Q: The target is ribosome-associated translation inhibitor RaiA from Candidatus Chromulinivorax destructor: MIIALISYVLFNKGYFMHIKITYRAMDHSATIEKYVRAEVATFEQLFKREEGKPSVEVILQGHTKENHFTVEFVVKSGAYSASARVEGKDVFATIHDATHNITQQIIKQKGKMLDKEHHRPKMQ

The starting binder is this nanobody, numbered sequentially along its chain: DVQLVESGGGLVQPGGSLRLSCAASGDFSRIFLMGWYRQAPGKQRELVATIFGNGHTEYADSVKGRFTISRDNAKNTVYLQMNSLRPEDTAVYYCNAEKSLGGTGAKSYWGQGTLVTVSS

The predicted pose of the binder on its target:
Amino acid sequence: MIIALISYVLFNKGYFMHIKITYRAMDHSATIEKYVRAEVATFEQLFKREEGKPSVEVILQGHTKENHFTVEFVVKSGAYSASARVEGKDVFATIHDATHNITQQIIKQKGKMLDKEHHRPKMQ
Amino acid sequence: DVQLVESGGGLVQPGGSLRLSCAASGDFSRIFLMGWYRQAPGKQRELVATIFGNGHTEYADSVKGRFTISRDNAKNTVYLQMNSLRPEDTAVYYCNAEKSLGGTGAKSYWGQGTLVTVSS
């Protein structure tokens, strides 16, 4: 309890993405929210050159048995969009897998956009 | 089943530096963050710095720019480099780890603390 409250205060350090977290069929958790924000920070730098403020919506859904979860990320900016939906039995690992997927999608989009602008080979 | 052992505390003059270490042992799998907290006499324990499994770090405003948290995965050790120390940094420093239990559950682990005294 105290750790989650203290961590929430420390994480108000002015990241520029709009983050909305929605819980469905599961309890709110300051620890999960803290982890989501830290994971979002790993791909936020991909947007640092954009003029507009990107957004991310995170939907966390517990299933009826409460033995697994669905995590969905929807990320939008002026230049890019990505979404990922991942299931797992450990919410922290599942969030990580979803953010990894988002990162790969955005990196791929950045490579395709550079190819169109400069007619150069696809980067690997 | 996770044990945390802090070391590196001591007496230092204002403006000096110290490096705290936190060695983790036991079942280290599924730890998704580690951090440093501190508690001065008569005050509430406060978060100082956090490092997440993905390498992201966050700091309390009072230490930002002076303290650096880092991790050596080969040694299962987390460090807190404290520079430009001030008398108000005097506290017992605690290492913390948060471990996923599966589902949405998490368990906190704490070390015994190491005393840092900043005084002339």

A: All the structures and binding outcomes here are computed predictions, not measurements.

Q: I need a binder at least as good as the starting design. Does Gly102→Tyr in CDR3 clear that bar?

A: No, it is predicted to fall short. The glycine only grazes target Lys89 and Asp90, and the much larger tyrosine only grazes Asn67 and Lys89. The binder also shifts, and its Ala106 loses contact with target Phe92. The starting design remains the current lead.

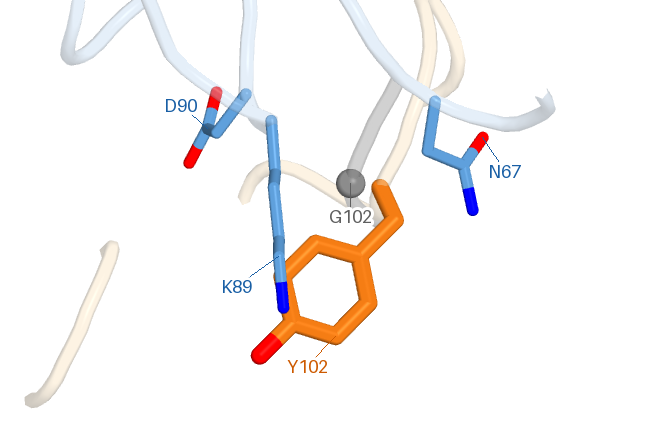
Gly102→Tyr near target Asn67, Lys89 and Asp90, with the old residue gray, the new one orange and target residues blue. Only one of the repeated predictions is pictured each time, with dashes for its possible hydrogen bonds; some don't hold up in repeat predictions, and the text doesn't count them.

Q: Is Glu58→Asp in CDR2 harmful or helpful to the complex?

A: Harmful, by prediction. Glutamate rests against target Phe11, whereas aspartate finds no lasting partner and the binder changes position. The charge is the same, so the shorter reach may be responsible.

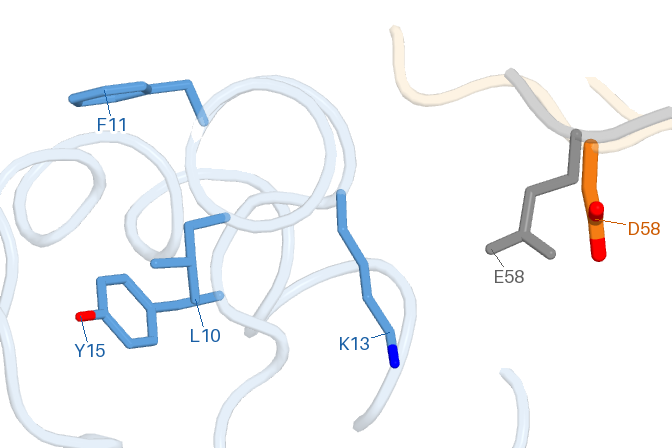
Glu58→Asp with target Leu10, Phe11, Lys13 and Tyr15.

Q: Would Thr104→Glu in CDR3 make the nanobody bind any differently?

A: Yes, it is expected to bind far more weakly. Threonine nestles against target Ile32, Phe69 and Val91. With glutamate the binder cannot be placed reliably, so its contacts are unknown, but burying a charge in that hydrophobic patch is probably costly.

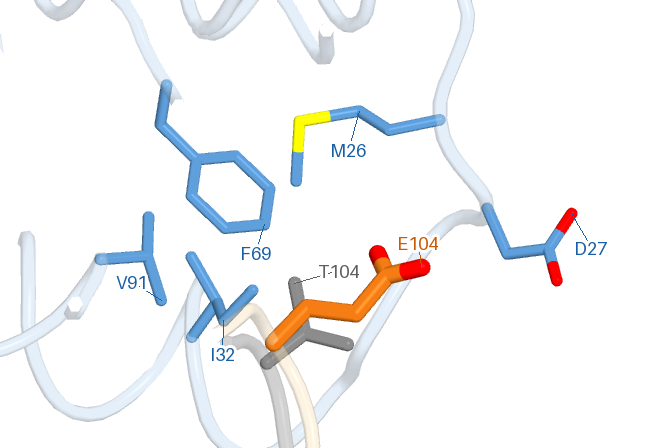
Thr104→Glu with target Met26, Asp27, Ile32, Phe69 and Val91.

Q: What is the expected outcome of Thr104→Trp?

A: Probably diminished binding. Tryptophan still touches target Phe69 and Val91 but trades Ile32 for Met26. Its nonpolar surface suits the patch, so the difficulty may be fitting such a large ring system.

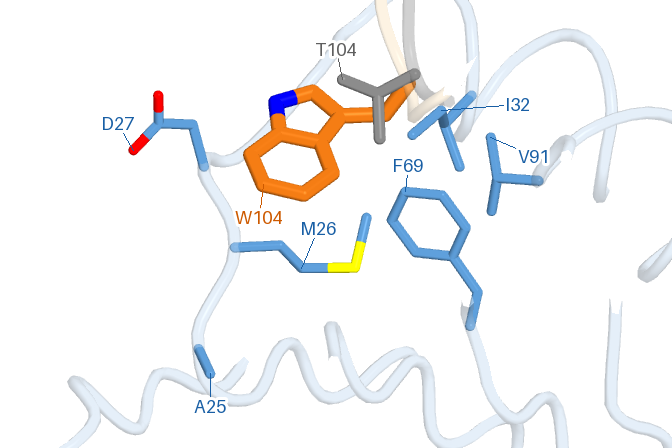
Thr104→Trp among target residues including Met26, Ile32, Phe69 and Val91.

Q: Does Glu58→Leu at least match the current lead?

A: No, its predicted binding is weaker. Leucine gives up glutamate's contact with target Phe11 and forms no stable replacement. Aspartate loses the same contact, which suggests that neither charge nor hydrophobicity alone substitutes for glutamate's reach.

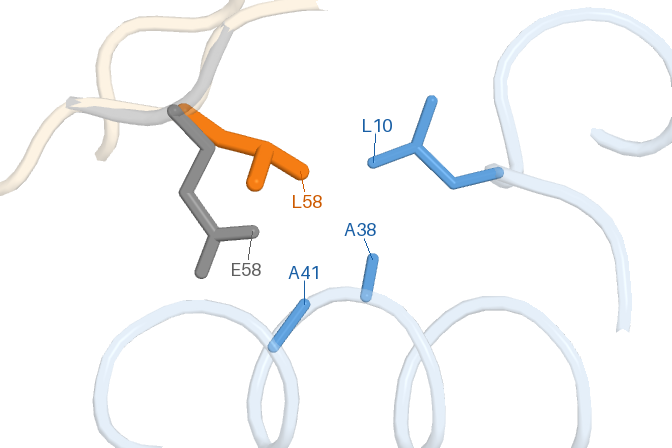
Glu58→Leu near target Leu10, Ala38 and Ala41, with the old binder overlaid on the new pose.

Q: Does Gly103→Gln in CDR3 help or harm?

A: It harms the modelled complex. Glycine's backbone hydrogen bonds to the backbones of target Lys89 and Val91. Glutamine keeps that pairing and adds a hydrogen bond to target Asn67, but the binder moves and its Ser100 no longer leans on target Phe92. The new bond apparently does not repay the disturbance.

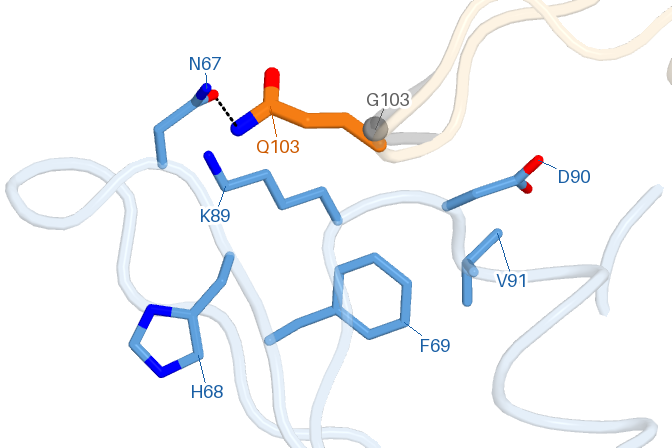
Gly103→Gln with target Asn67, His68, Phe69, Lys89, Asp90 and Val91.

Q: Would Phe28→Ile in CDR1 alter binding?

A: Yes, it is predicted to strengthen it, and this variant becomes the current lead. Neither side chain has a persistent contact with the target, but nearby binder Arg30 gains a salt bridge to target Asp90. The smaller, branched residue may let the loop settle differently, an indirect effect that the contacts cannot establish.

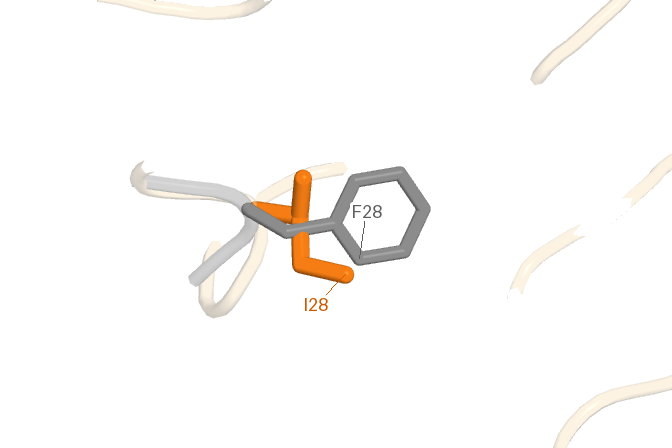
Phe28→Ile, with no target residue near enough to show.

Q: With Ile28 in place, what should I expect from Thr104→Ala?

A: Probably unchanged binding, so the current lead keeps threonine. Alanine retains target Phe69 but lets go of Ile32 and Val91, and binder Arg30 loses its bridge to target Asp90. The contacts do not explain why this costs so little, though the site seems to tolerate a small residue better than a bulky or charged one.

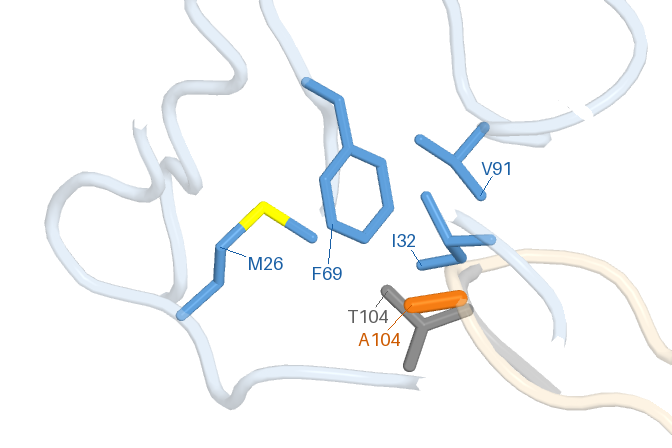
Thr104→Ala with target Met26, Ile32, Phe69 and Val91.

Q: Is Gly102→Ser at least as good as the current lead?

A: No, it falls far short in the prediction. Where glycine brushes target Lys89 and Asp90, serine hydrogen bonds to Asn67, and binder Asn54 gains close contact with target Glu39. These gains leave the drop unexplained. Perhaps the loop needs a backbone shape that glycine adopts more easily.

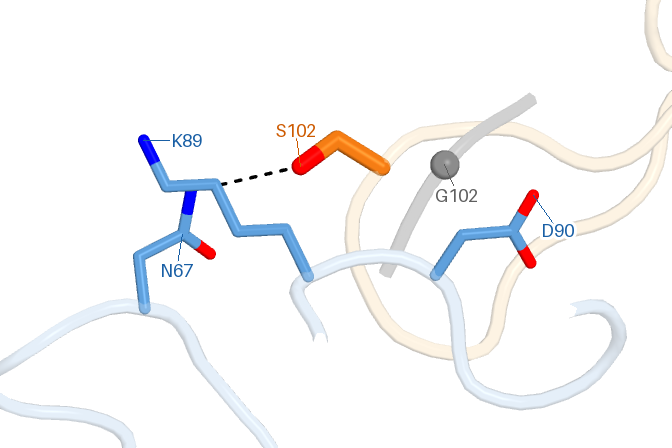
Gly102→Ser with target Asn67, Lys89 and Asp90.

Q: Is Gly103→Asp helpful or harmful?

A: It is predicted to be very harmful. Glycine pairs with the backbone of target Lys89 and Val91, while the aspartate variant yields no trustworthy arrangement of the complex. A side chain may strain the loop, and a negative charge near target Asp90 could add repulsion.

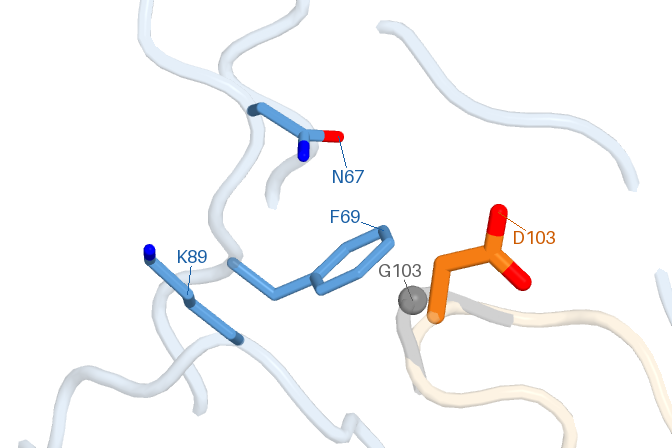
Gly103→Asp with target Asn67, Phe69 and Lys89.

Q: Would Gly53→Asn in CDR2 make any difference?

A: Yes, computed binding is stronger, and Asn53 joins Ile28 in the current lead. Glycine has no regular partner, whereas asparagine lies against target Tyr35 and hydrogen bonds to it, a natural role for an amide beside a tyrosine. Binder Asn54 also settles against target Glu39. Together these seem to outweigh the loss of the bridge from binder Arg30 to target Asp90.

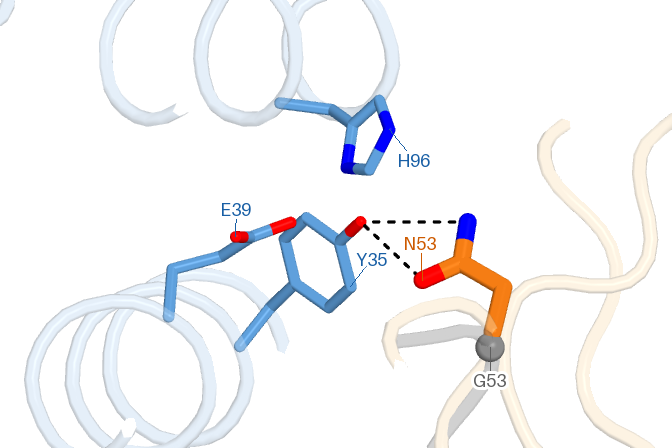
Gly53→Asn with target Tyr35, Glu39 and His96.

Q: What is the expected outcome of Phe52→His, next door in CDR2?

A: Probably much diminished binding. Phenylalanine covers target Lys34, Tyr35 and Ala38, while histidine touches Tyr35, Ala38 and Glu39. Binder Asn53 loses its hold on target Tyr35, and binder Asn54 its snug fit against target Glu39. The more polar ring seems to unsettle its neighbours without supplying a hydrogen bond to the target.

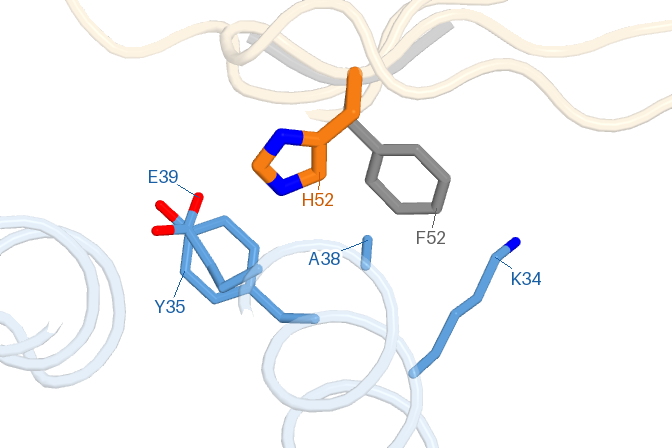
Phe52→His with target Lys34, Tyr35, Ala38 and Glu39.

Q: Does Gly102→Tyr clear the bar when made in the current lead, with Ile28 and Asn53?

A: No, it is again predicted to fall short. Tyrosine now sits firmly against target Lys89 and Asp90, which glycine only skims, but binder Ala106 again parts from target Phe92. That recurring loss suggests the ring disturbs the rest of CDR3.

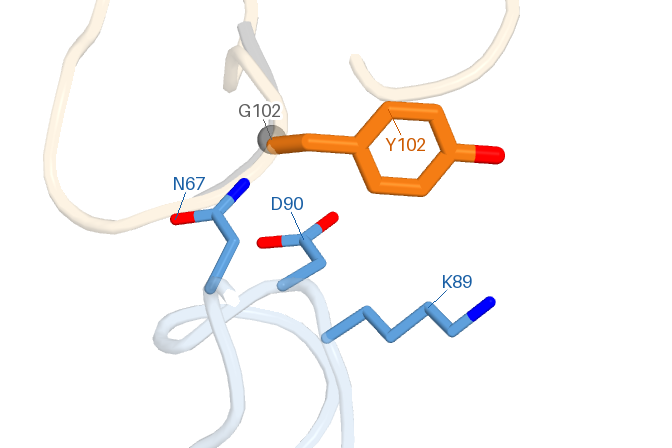
Gly102→Tyr in the binder carrying Ile28 and Asn53, with target Asn67, Lys89 and Asp90.

Q: Does Ser100→Met in CDR3 harm or help the complex?

A: It is expected to harm it. Both residues touch target Phe92, but methionine lacks the hydroxyl that hydrogen bonds to target Asp90. Binder Phe32 also leaves target Phe92, and target Tyr35 loses its contact with binder Phe52 and its hydrogen bond to binder Asn53. Binder Arg30 and Glu58 gain salt bridges to target Asp90 and Arg37 respectively, and binder Ala106 reaches target Thr31, but these apparently do not compensate.

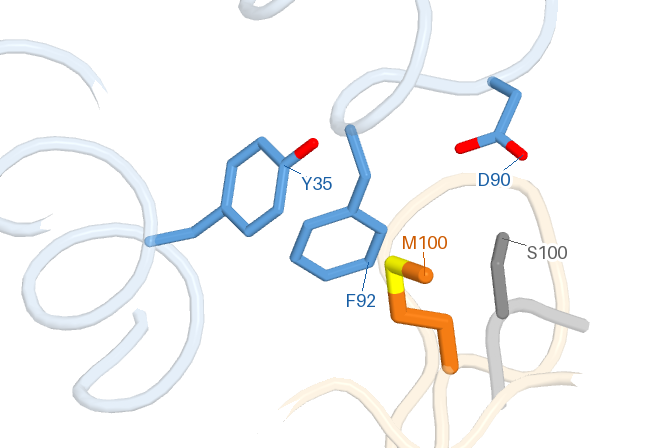
Ser100→Met with target Tyr35, Asp90 and Phe92.

Q: Would the Phe52→Thr variant bind any differently from the current lead?

A: Yes, more strongly by prediction, and it becomes the current lead. Threonine keeps target Tyr35 and Ala38 and exchanges Lys34 for Glu39, as histidine does, but it also hydrogen bonds to Glu39. Its small size and hydroxyl may explain the difference.

The binder repositions too. Its Arg30 regains the bridge to target Asp90, its framework Tyr37 hydrogen bonds to target Lys34, and its Asn54 bonds to the backbone of target His96 while leaving target Ala38 and Thr42. Binder Asn53 no longer lies against target Tyr35, though their hydrogen bond survives.

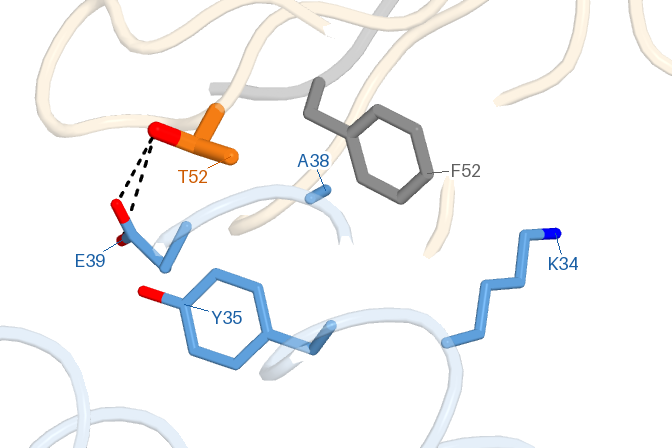
Phe52→Thr with target Lys34, Tyr35, Ala38 and Glu39.

Q: With Thr52 carried forward, what is expected of Asn53→His?

A: Probably a large loss of binding. Asparagine now touches target His96 as well as bonding to Tyr35, and histidine keeps only the His96 contact. Binder Asn54 loses its close fit to target Glu39 and its bond to the His96 backbone, and binder His56 loses its bond to the Glu39 backbone. The bulkier ring may disrupt this whole polar network.

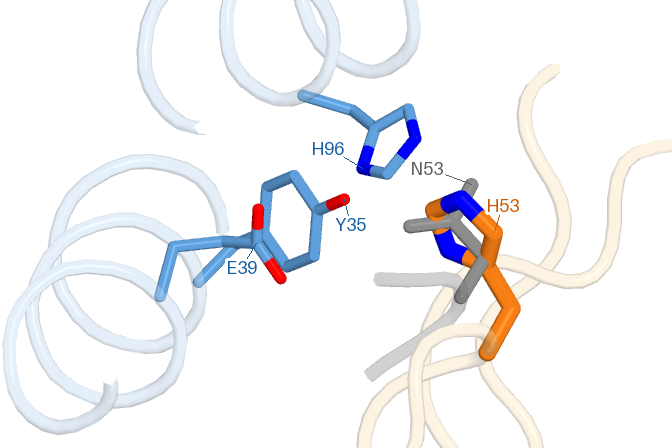
Asn53→His with target Tyr35, Glu39 and His96.

Q: Does Asn54→Tyr in CDR2 hold up against the current lead?

A: No, modelled binding is weaker. Asparagine fits against target Glu39 and His96 and hydrogen bonds to both, while tyrosine merely rests on His96. Binder Thr52 also loses target Glu39, and binder His56 its bond to that residue's backbone. A compact amide that both donates and accepts hydrogen bonds seems better suited here.

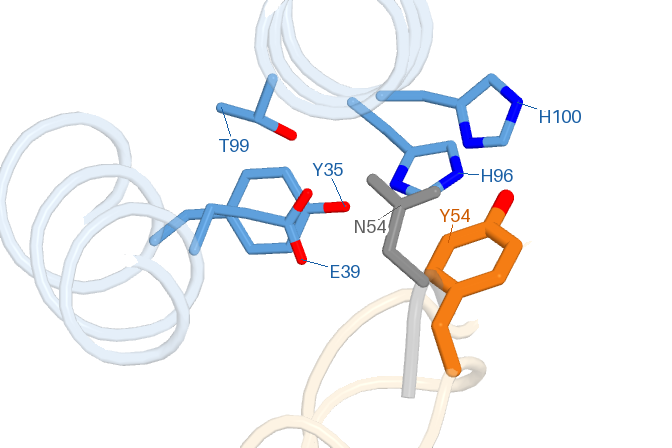
Asn54→Tyr with target Tyr35, Glu39, His96, Thr99 and His100.

Q: Is Arg30→Glu in CDR1 harmful or helpful?

A: Very harmful, according to the prediction. Arginine's salt bridge to target Asp90 gives way to like charges close together. Binder His56 and Ser100 also slip off target Phe43 and Phe92 respectively, although binder Glu98 gains a contact with target Lys34. Other variants lose the bridge without suffering, so repulsion is the likelier cause.

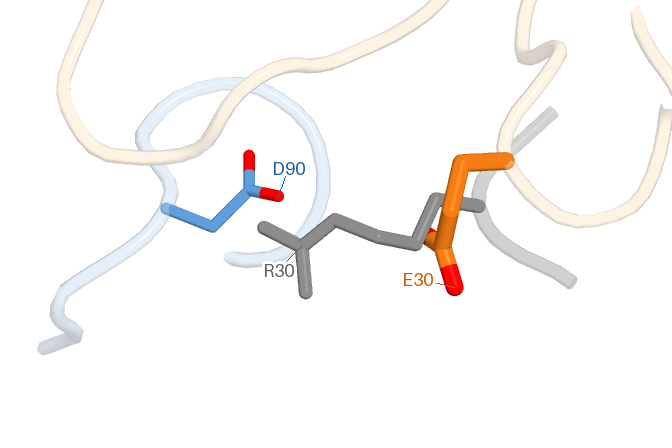
Arg30→Glu with target Asp90.

Q: Which design is best overall?

A: The one carrying Phe28→Ile + Phe52→Thr + Gly53→Asn: DVQLVESGGGLVQPGGSLRLSCAASGDISRIFLMGWYRQAPGKQRELVATITNNGHTEYADSVKGRFTISRDNAKNTVYLQMNSLRPEDTAVYYCNAEKSLGGTGAKSYWGQGTLVTVSS

It is predicted to bind far better than the starting design, and its interface is modelled with confidence.

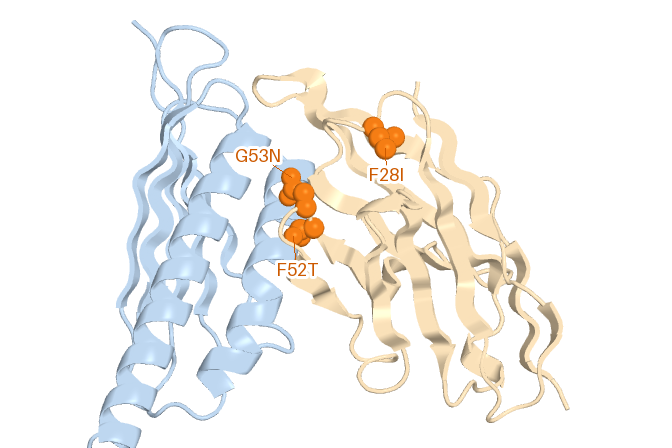
The whole final complex, with the target pale blue, the binder pale orange and the side chains that differ from the start as orange spheres.

Q: What does this target want from a binder?

A: In CDR2, the predictions favor compact polar side chains. Binder Thr52, Asn53 and Asn54, joined by His56, form a hydrogen bond network with target Tyr35, Glu39 and His96. Histidine at 52 or 53 and tyrosine at 54 are disfavored. Glutamate is preferred to aspartate or leucine at 58, at least in the starting design.

In CDR3, they favor glycine at 102 and 103, with the latter's backbone paired to target Lys89 and Val91, and serine at 100 to bond to target Asp90. Position 104 suits a small, uncharged residue facing the hydrophobic patch around target Phe69, so avoid charge or bulk there.

In CDR1, they favor isoleucine over phenylalanine at 28, and arginine rather than an acid at 30, opposite target Asp90. The final model also has binder Phe32 against target Thr31, Tyr35 and Phe92, and binder Leu33, Tyr37, Asn96 and Glu98 around target Lys34, though no variant tests these positions. Throughout, the predictions tend to disfavor a new contact that comes at the expense of the rest of its loop.